# A nanobody against rat glutaredoxin-1

Rat glutaredoxin-1, a small thiol-disulfide redox enzyme, poses a problem of mixed chemistry. The site considered here spans helices and loops, where aromatic and aliphatic groups lie among charged side chains, hydroxyls and exposed backbone. A binder has to cover nonpolar surface while compensating the polar groups it takes away from water.

Target sequence: AQEFVNCKIQSGKVVVFIKPTCPYCRKTQEILSQLPFKRGLLEFVDITATNNTNAIQDYLQQLTGARTVPRVFIGKDCIGGCSDLLSMQQNGELTARLKQIGALQL

Starting nanobody: EVQLVESGGGLVQPGRSLTLSCAASGSIVSLYAMGWYRQAPGKQRELVAAIFDTTITYADSVKGRFTISRDNAKNSIYLQMNSLRPEDTALYYCARYEEDYNEPGYWGQGTQVTVSS

Backbone model:
């Protein structure tokens, strides 16, 4: 689980750990997919695609302080879940932060 | 106290339609993710449809046949079920998610839908 999570998180990339059936995960996907990310710099990781879902969530709890999905990483920094992403979108910080790390097309 | 009350279940013939309703009290449905789950005898409870804001999710088995909707004025969600099949027979539950939590925290008592010739 630890290796699985750690290999996904990268500087300059947005990675979101999700469950496909979670409505908050779906909302997160909609918000981020509307942005003009550079190729390969936005990834959604379905944690139910393996047999290790609980172990992955336990490691996310250890790593970020919460085991719930969505878990949103901008670079190596976890910004939280869907409500945190929505807050950043509403105050303009999301686009600014993504431009700062070079994740968006001009 | 959050209460979710389902209604609209019944016995219907295959190919017919049915509308389920869920009235909520003690919580504003538009502020949370809401969903319909179902449980057939001997099976685990499974997601049928969920709604949050304008975002909707359907189980593959019901996509194209079922429609979830929300009426904020009535503080209610609905499940329009068209082209019903015997395998849709189940106890249907209304559910409310906690903020940012990936599983529901509140459940109704359920309404039975039976599809049989």
């Amino acid at each position: 689980a630890q290796e699985f999570v750690n290999c996904k998180i990268q500087s300059g990339k947005v990675v979101v750990f999700i469950k496909p059936t979670c409505p908050y995960c779906r909302k997160t996907q909609e918000i981020l997919s509307q942005l003009p990310f550079k190729r390969g710099l936005l990834e959604f990781v379905d944690i139910t695609a393996t047999n290790n879902t609980n172990a992955i969530q336990d490691y996310l709890q250890q790593l970020t302080g919460a085991r719930t999905v969505p878990r949103v990483f901008i670079g190596k920094d976890c910004i939280g879940g869907c409500s945190d992403l929505l807050s950043m979108q509403q105050n303009g910080e999301l686009t600014a932060r993504l431009k700062q790390i070079g994740a968006l097309q001009l | 106290e959050v209460q979710l009350v389902e209604s609209g279940g019944g016995l219907v013939q295959p190919g017919r339609s049915l509308t389920l309703s869920c009235a909520a009290s003690g919580s504003i449905v538009s502020l949370y993710a809401m969903g319909w789950y179902r449980q057939a005898p001997g099976k685990q409870r499974e997601l049928v449809a969920a709604i949050f804001d304008t975002t909707i999710t359907y189980a593959d088995s019901v996509k194209g046949r079922f429609t979830i909707s929300r009426d904020n004025a009535k503080n209610s969600i609905y499940l329009q079920m068209n082209s019903l099949r015997p395998e849709d027979t189940a106890l249907y539950y209304c559910a409310r998610y906690e903020e940012d939590y990936n599983e529901p925290g509140y459940w109704g008592q359920g309404t039975q839908v039976t599809v049989s010739s």

All structures here, and the effects of all replacements, come from computation rather than measurement. Numbering is sequential along each chain and follows no antibody scheme. Target residues are always marked as such, and all others belong to the nanobody. Each mutant is built on the running best, initially the starting nanobody, and compared with it.

1. D53S, in CDR2, is predicted to diminish binding. The aspartate lies against target K27 and forms a salt bridge with it, which neutral serine cannot do. Losing that charge pair is a likely cause, although the mutant's pose is too uncertain to confirm it.

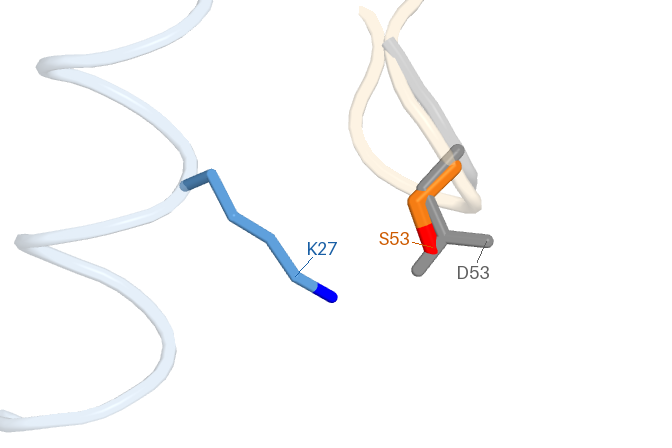
D53S beside target K27, with the old side chain in gray, the new one in orange and the target's residues in blue. Throughout, dashed lines are the polar contacts of just the one model drawn; the text counts only contacts that most of the models share.

2. Y97I, in CDR3, ranks about level with the start and is not kept. Tyrosine touches target P23 and Y24, while isoleucine stays against the proline and makes a backbone hydrogen bond to target Y24. Contacts elsewhere both form and break, and these changes may cancel.

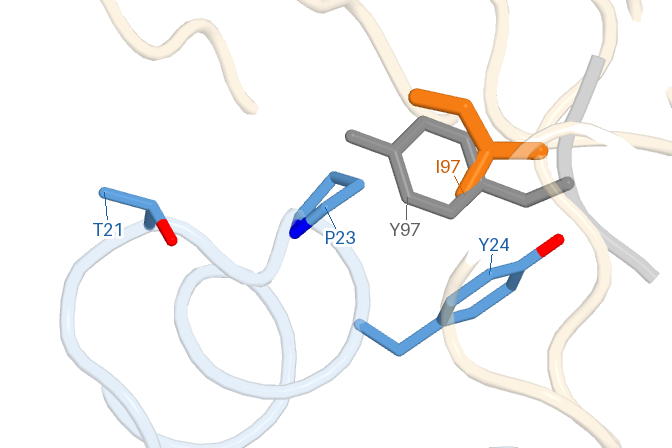
Y97I with target T21, P23 and Y24.

3. Y97W comes out ahead in the prediction and becomes the running best. Tryptophan meets target P23 and Y24 just as tyrosine does, and D100 gains a backbone hydrogen bond to target T68. The broader indole plausibly covers the proline and tyrosine rings more fully.

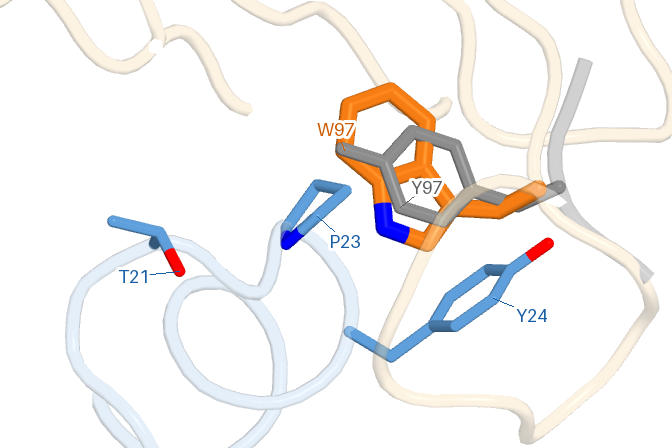
Y97W with target T21, P23 and Y24.

4. T57R, in CDR2, ranks lower. Threonine only grazes target R26, whereas arginine hydrogen-bonds to the backbone of target P20 but brings its positive charge close to target R26. Repulsion may outweigh the new bond, and the losses in CDR3 include the salt bridge from E103 to target K19.

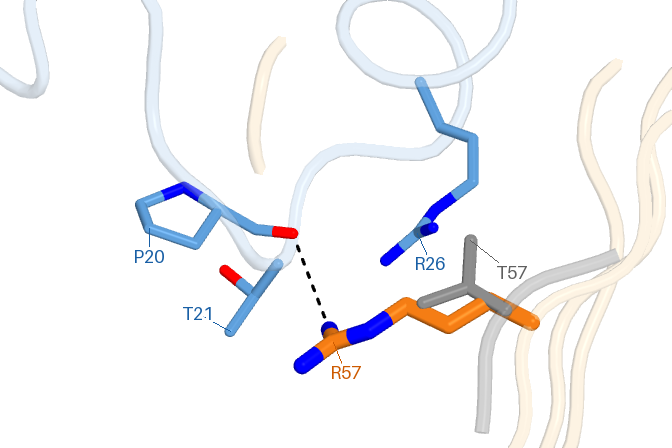
T57R with target P20, T21 and R26.

5. F52H, in CDR2, is predicted to bind far more weakly. Phenylalanine rests against target Y24, K27 and L86, which offer a ring and aliphatic carbon. The mutant cannot be placed reliably, but the smaller, more polar histidine probably suits that surface poorly.

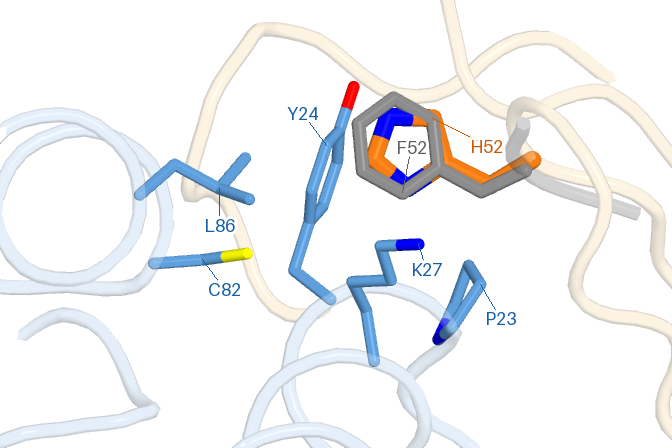
F52H with target P23, Y24, K27, C82 and L86.

6. T55W, also in CDR2, underperforms badly in silico. Threonine fits against target R26, K27 and E30 and hydrogen-bonds to the glutamate. No dependable pose emerges with tryptophan, which lacks the hydroxyl and may be too bulky for this charged stretch.

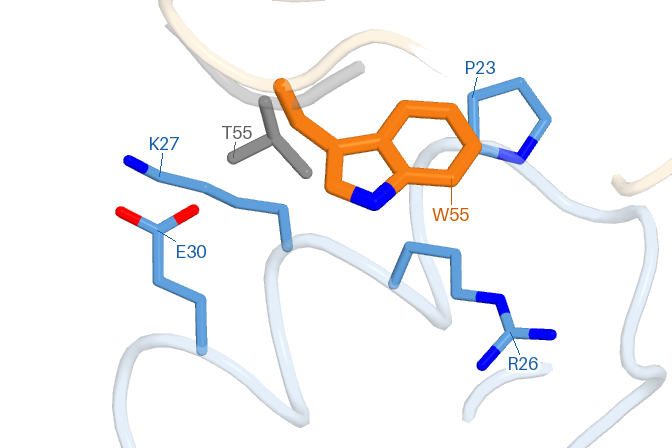
T55W with target P23, R26, K27 and E30.

7. A33M in CDR1 and E103T in CDR3 are together predicted to boost binding, and both are carried forward. Methionine keeps alanine's contacts with target P23 and Y24, including a backbone hydrogen bond to the latter. Threonine gives up the salt bridge to target K19 and finds no lasting partner. The nanobody shifts, bringing L31 onto target S83, L86 and S87 while L47, A50 and T55 leave target T21, P23 and R26, respectively. This new seating may explain the gain, but neither replacement can be credited alone.

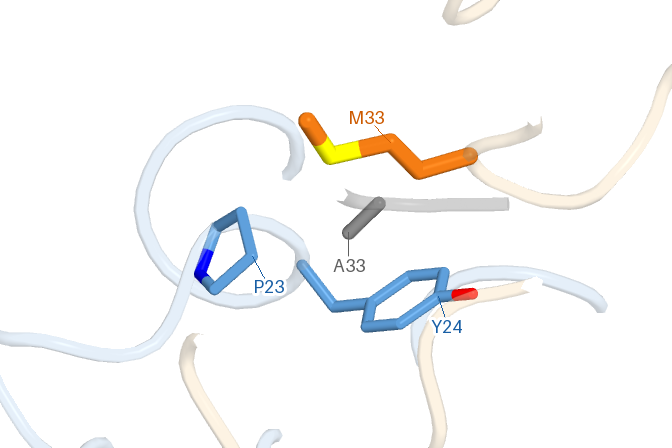
A33M with target P23 and Y24.

8. W97I ranks far lower than the new running best. The backbone hydrogen bond to target Y24 survives, but the packing against that residue disappears, as do the contacts of L31 with target S87 and D53 with target L86. Isoleucine matches tyrosine in the starting design, yet it apparently cannot supply the support that tryptophan gives here.

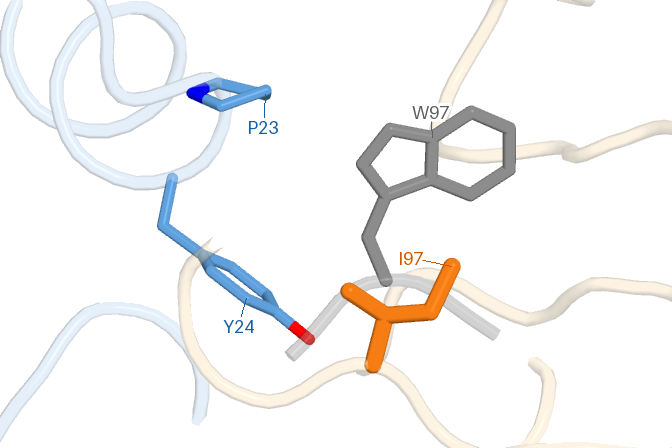
W97I with target P23 and Y24.

9. Y32L, in CDR1, comes out far behind in the prediction. Tyrosine lies against target Y24 and S83, while leucine only brushes the former. Although CDR3 gains contacts, L31 leaves target S83 and T55 loses a hydrogen bond to target K27, so the cost may lie in disturbing other residues.

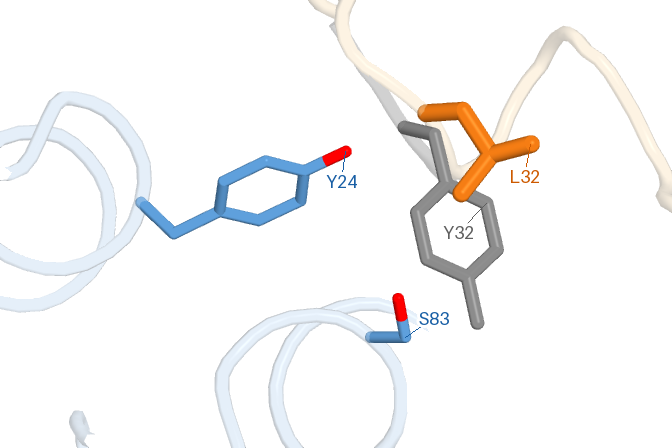
Y32L with target Y24 and S83.

10. E99Y, in CDR3, is predicted to bind more weakly. Glutamate touches target Y24 and T68 and hydrogen-bonds to the threonine. Tyrosine loses that bond but extends to target V69, G81 and C82 and hydrogen-bonds to target C82 and S83, while L31 slips off target S87. The richer set of contacts does not explain the decline.

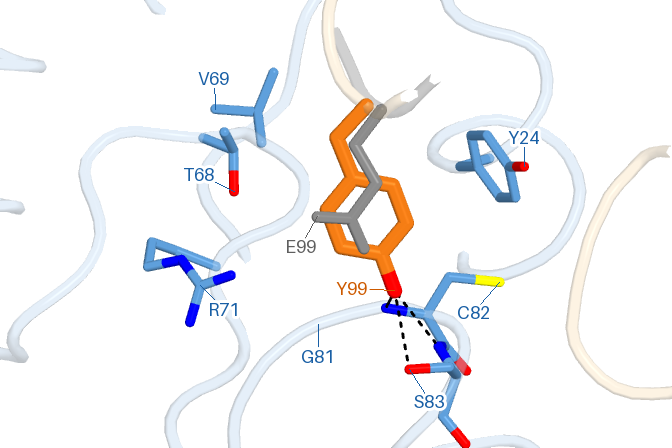
E99Y with target Y24, T68, V69, R71, G81, C82 and S83.

11. W97M is predicted to diminish binding sharply. Like isoleucine, methionine keeps the backbone hydrogen bond to target Y24 without tryptophan's packing, and Y32 also parts from that residue. New bonds from E99 to the backbone of target C82 and S83 do not compensate, which suggests that the broad ring matters beyond hydrophobicity alone.

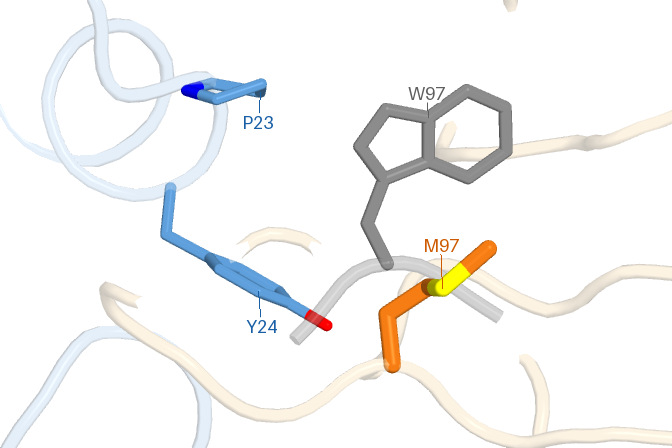
W97M with target P23 and Y24.

12. Y32T leaves predicted binding about unchanged and is not kept. Threonine hardly reaches tyrosine's partners, target Y24 and S83, but L31 gains a backbone hydrogen bond to target S83 and D100 meets target K19. The new bond may offset the lost packing. Removal of the ring therefore seems insufficient to explain the leucine result.

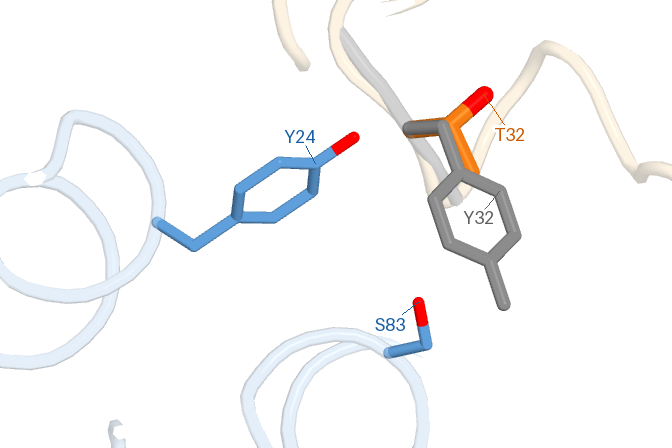
Y32T with target Y24 and S83.

13. F52L outperforms the running best in silico and takes its place. Leucine retains contact with target Y24 and K27 and adds target P23. Elsewhere, S30 gains hydrogen bonds to target Q90 and E99 bonds to the backbone of target C82, while the losses include the bond from D100 to the backbone of target V69. Given the histidine result, this position seems to need nonpolar fit more than aromaticity.

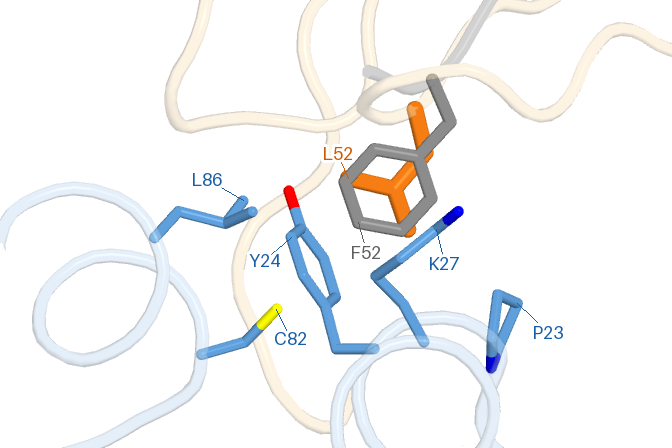
F52L with target P23, Y24, K27, C82 and L86.

14. Y101S, in CDR3, is predicted to bind more tightly and is carried forward. Neither side chain has a persistent contact with the target in this pose, but D100 recovers its hydrogen bond to the backbone of target V69. The benefit is presumably indirect, perhaps because a smaller residue lets the loop settle.

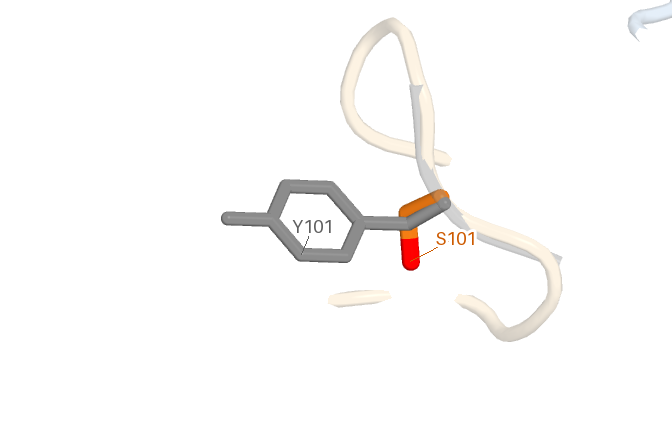
Y101S, with no target residue near enough to be drawn.

15. L31R, in CDR1, ranks much lower. Leucine lies along target S83, L86 and S87. Arginine keeps both serines and hydrogen-bonds to target S87, but it loses target L86, and D100 again releases target V69. A new polar bond appears to be a poor exchange for the nonpolar contact between leucines.

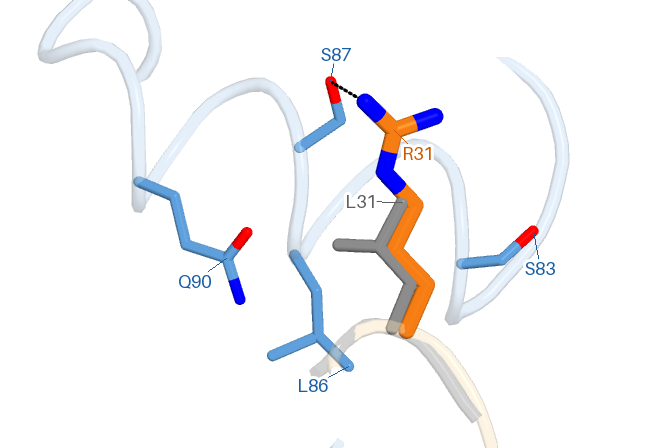
L31R with target S83, L86, S87 and Q90.

16. Y32T with E99V falls far behind in the prediction, and the mutant's placement is unreliable. In the running best, Y32 touches target S83, while E99 sits against target Y24, G81 and C82 and hydrogen-bonds to target C82 and S83. Valine's side chain cannot form hydrogen bonds, making it the likelier cause. However, Y32T is neutral alone only in an earlier design, so the blame remains unresolved.

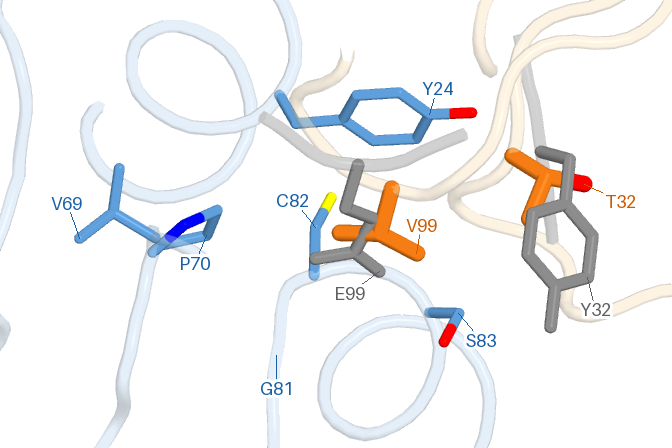
E99V and Y32T, laid onto the earlier design's pose, with target Y24, V69, P70, G81, C82 and S83.

17. M33L with L52D is predicted to bind much more weakly. L33 preserves methionine's contacts. D52 forms a salt bridge with target K27 but abandons target P23 and Y24, while D53 loses its packing against that lysine and S30 its bonds to target Q90. Placing a charge on the nonpolar patch is a plausible cause, though neither replacement is tested alone.

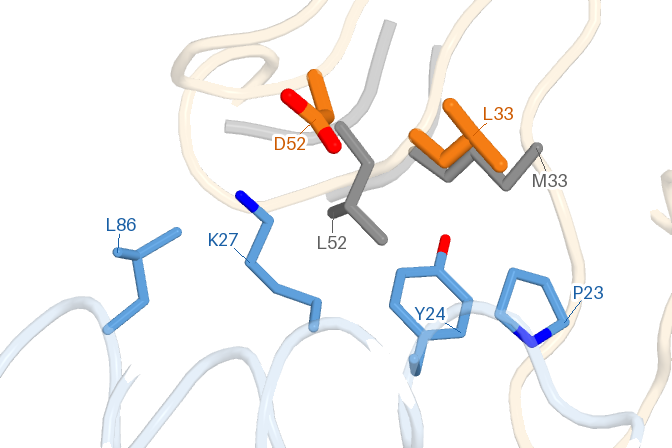
M33L and L52D with target P23, Y24, K27 and L86.

The best design overall is mutant 14, which carries A33M, F52L, Y97W, Y101S and E103T. It ranks far higher than the start, and its interface is predicted with confidence.

Final sequence: EVQLVESGGGLVQPGRSLTLSCAASGSIVSLYMMGWYRQAPGKQRELVAAILDTTITYADSVKGRFTISRDNAKNSIYLQMNSLRPEDTALYYCARWEEDSNTPGYWGQGTQVTVSS

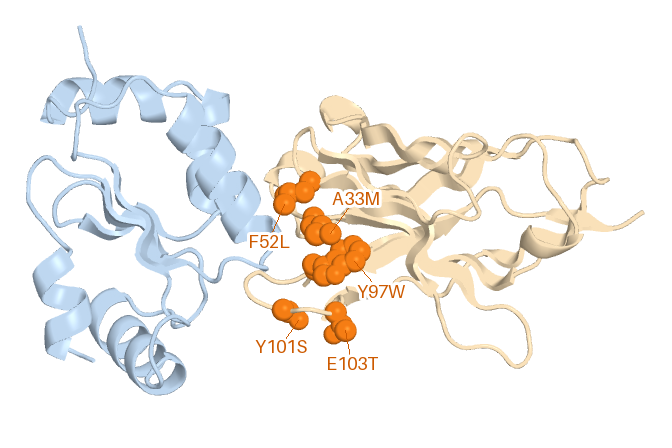
The final complex, with the target in pale blue, the nanobody in pale orange and the side chains that differ from the start as orange spheres.

The predictions favor a nonpolar center built around target P23 and Y24, with M33 and L52 covering both and W97 against the tyrosine. Position 97 does best with a broad indole and position 52 with leucine. Beside this center, position 31 favors leucine over arginine for reaching target L86.

Polar groups complete the modelled interface. An acid at position 53 pairs with target K27, and the small T55 hydrogen-bonds to the same lysine. E99 engages the backbone of target C82 and S83. S30 bonds to target Q90, and D100 links target K19, Q57 and the V69 backbone, although neither of these nanobody positions is varied. Position 32 accepts tyrosine or, in the one design where it is tested alone, threonine, and position 101 favors serine over tyrosine.

The predictions argue against polar or charged residues at 52, aliphatic substitutes for W97, tryptophan at 55, leucine at 32, arginine at 31 or 57, and removal of the acids at 53 and 99. Extra hydrogen bonds or salt bridges are not enough on their own, and the predictions favor keeping the nonpolar center intact.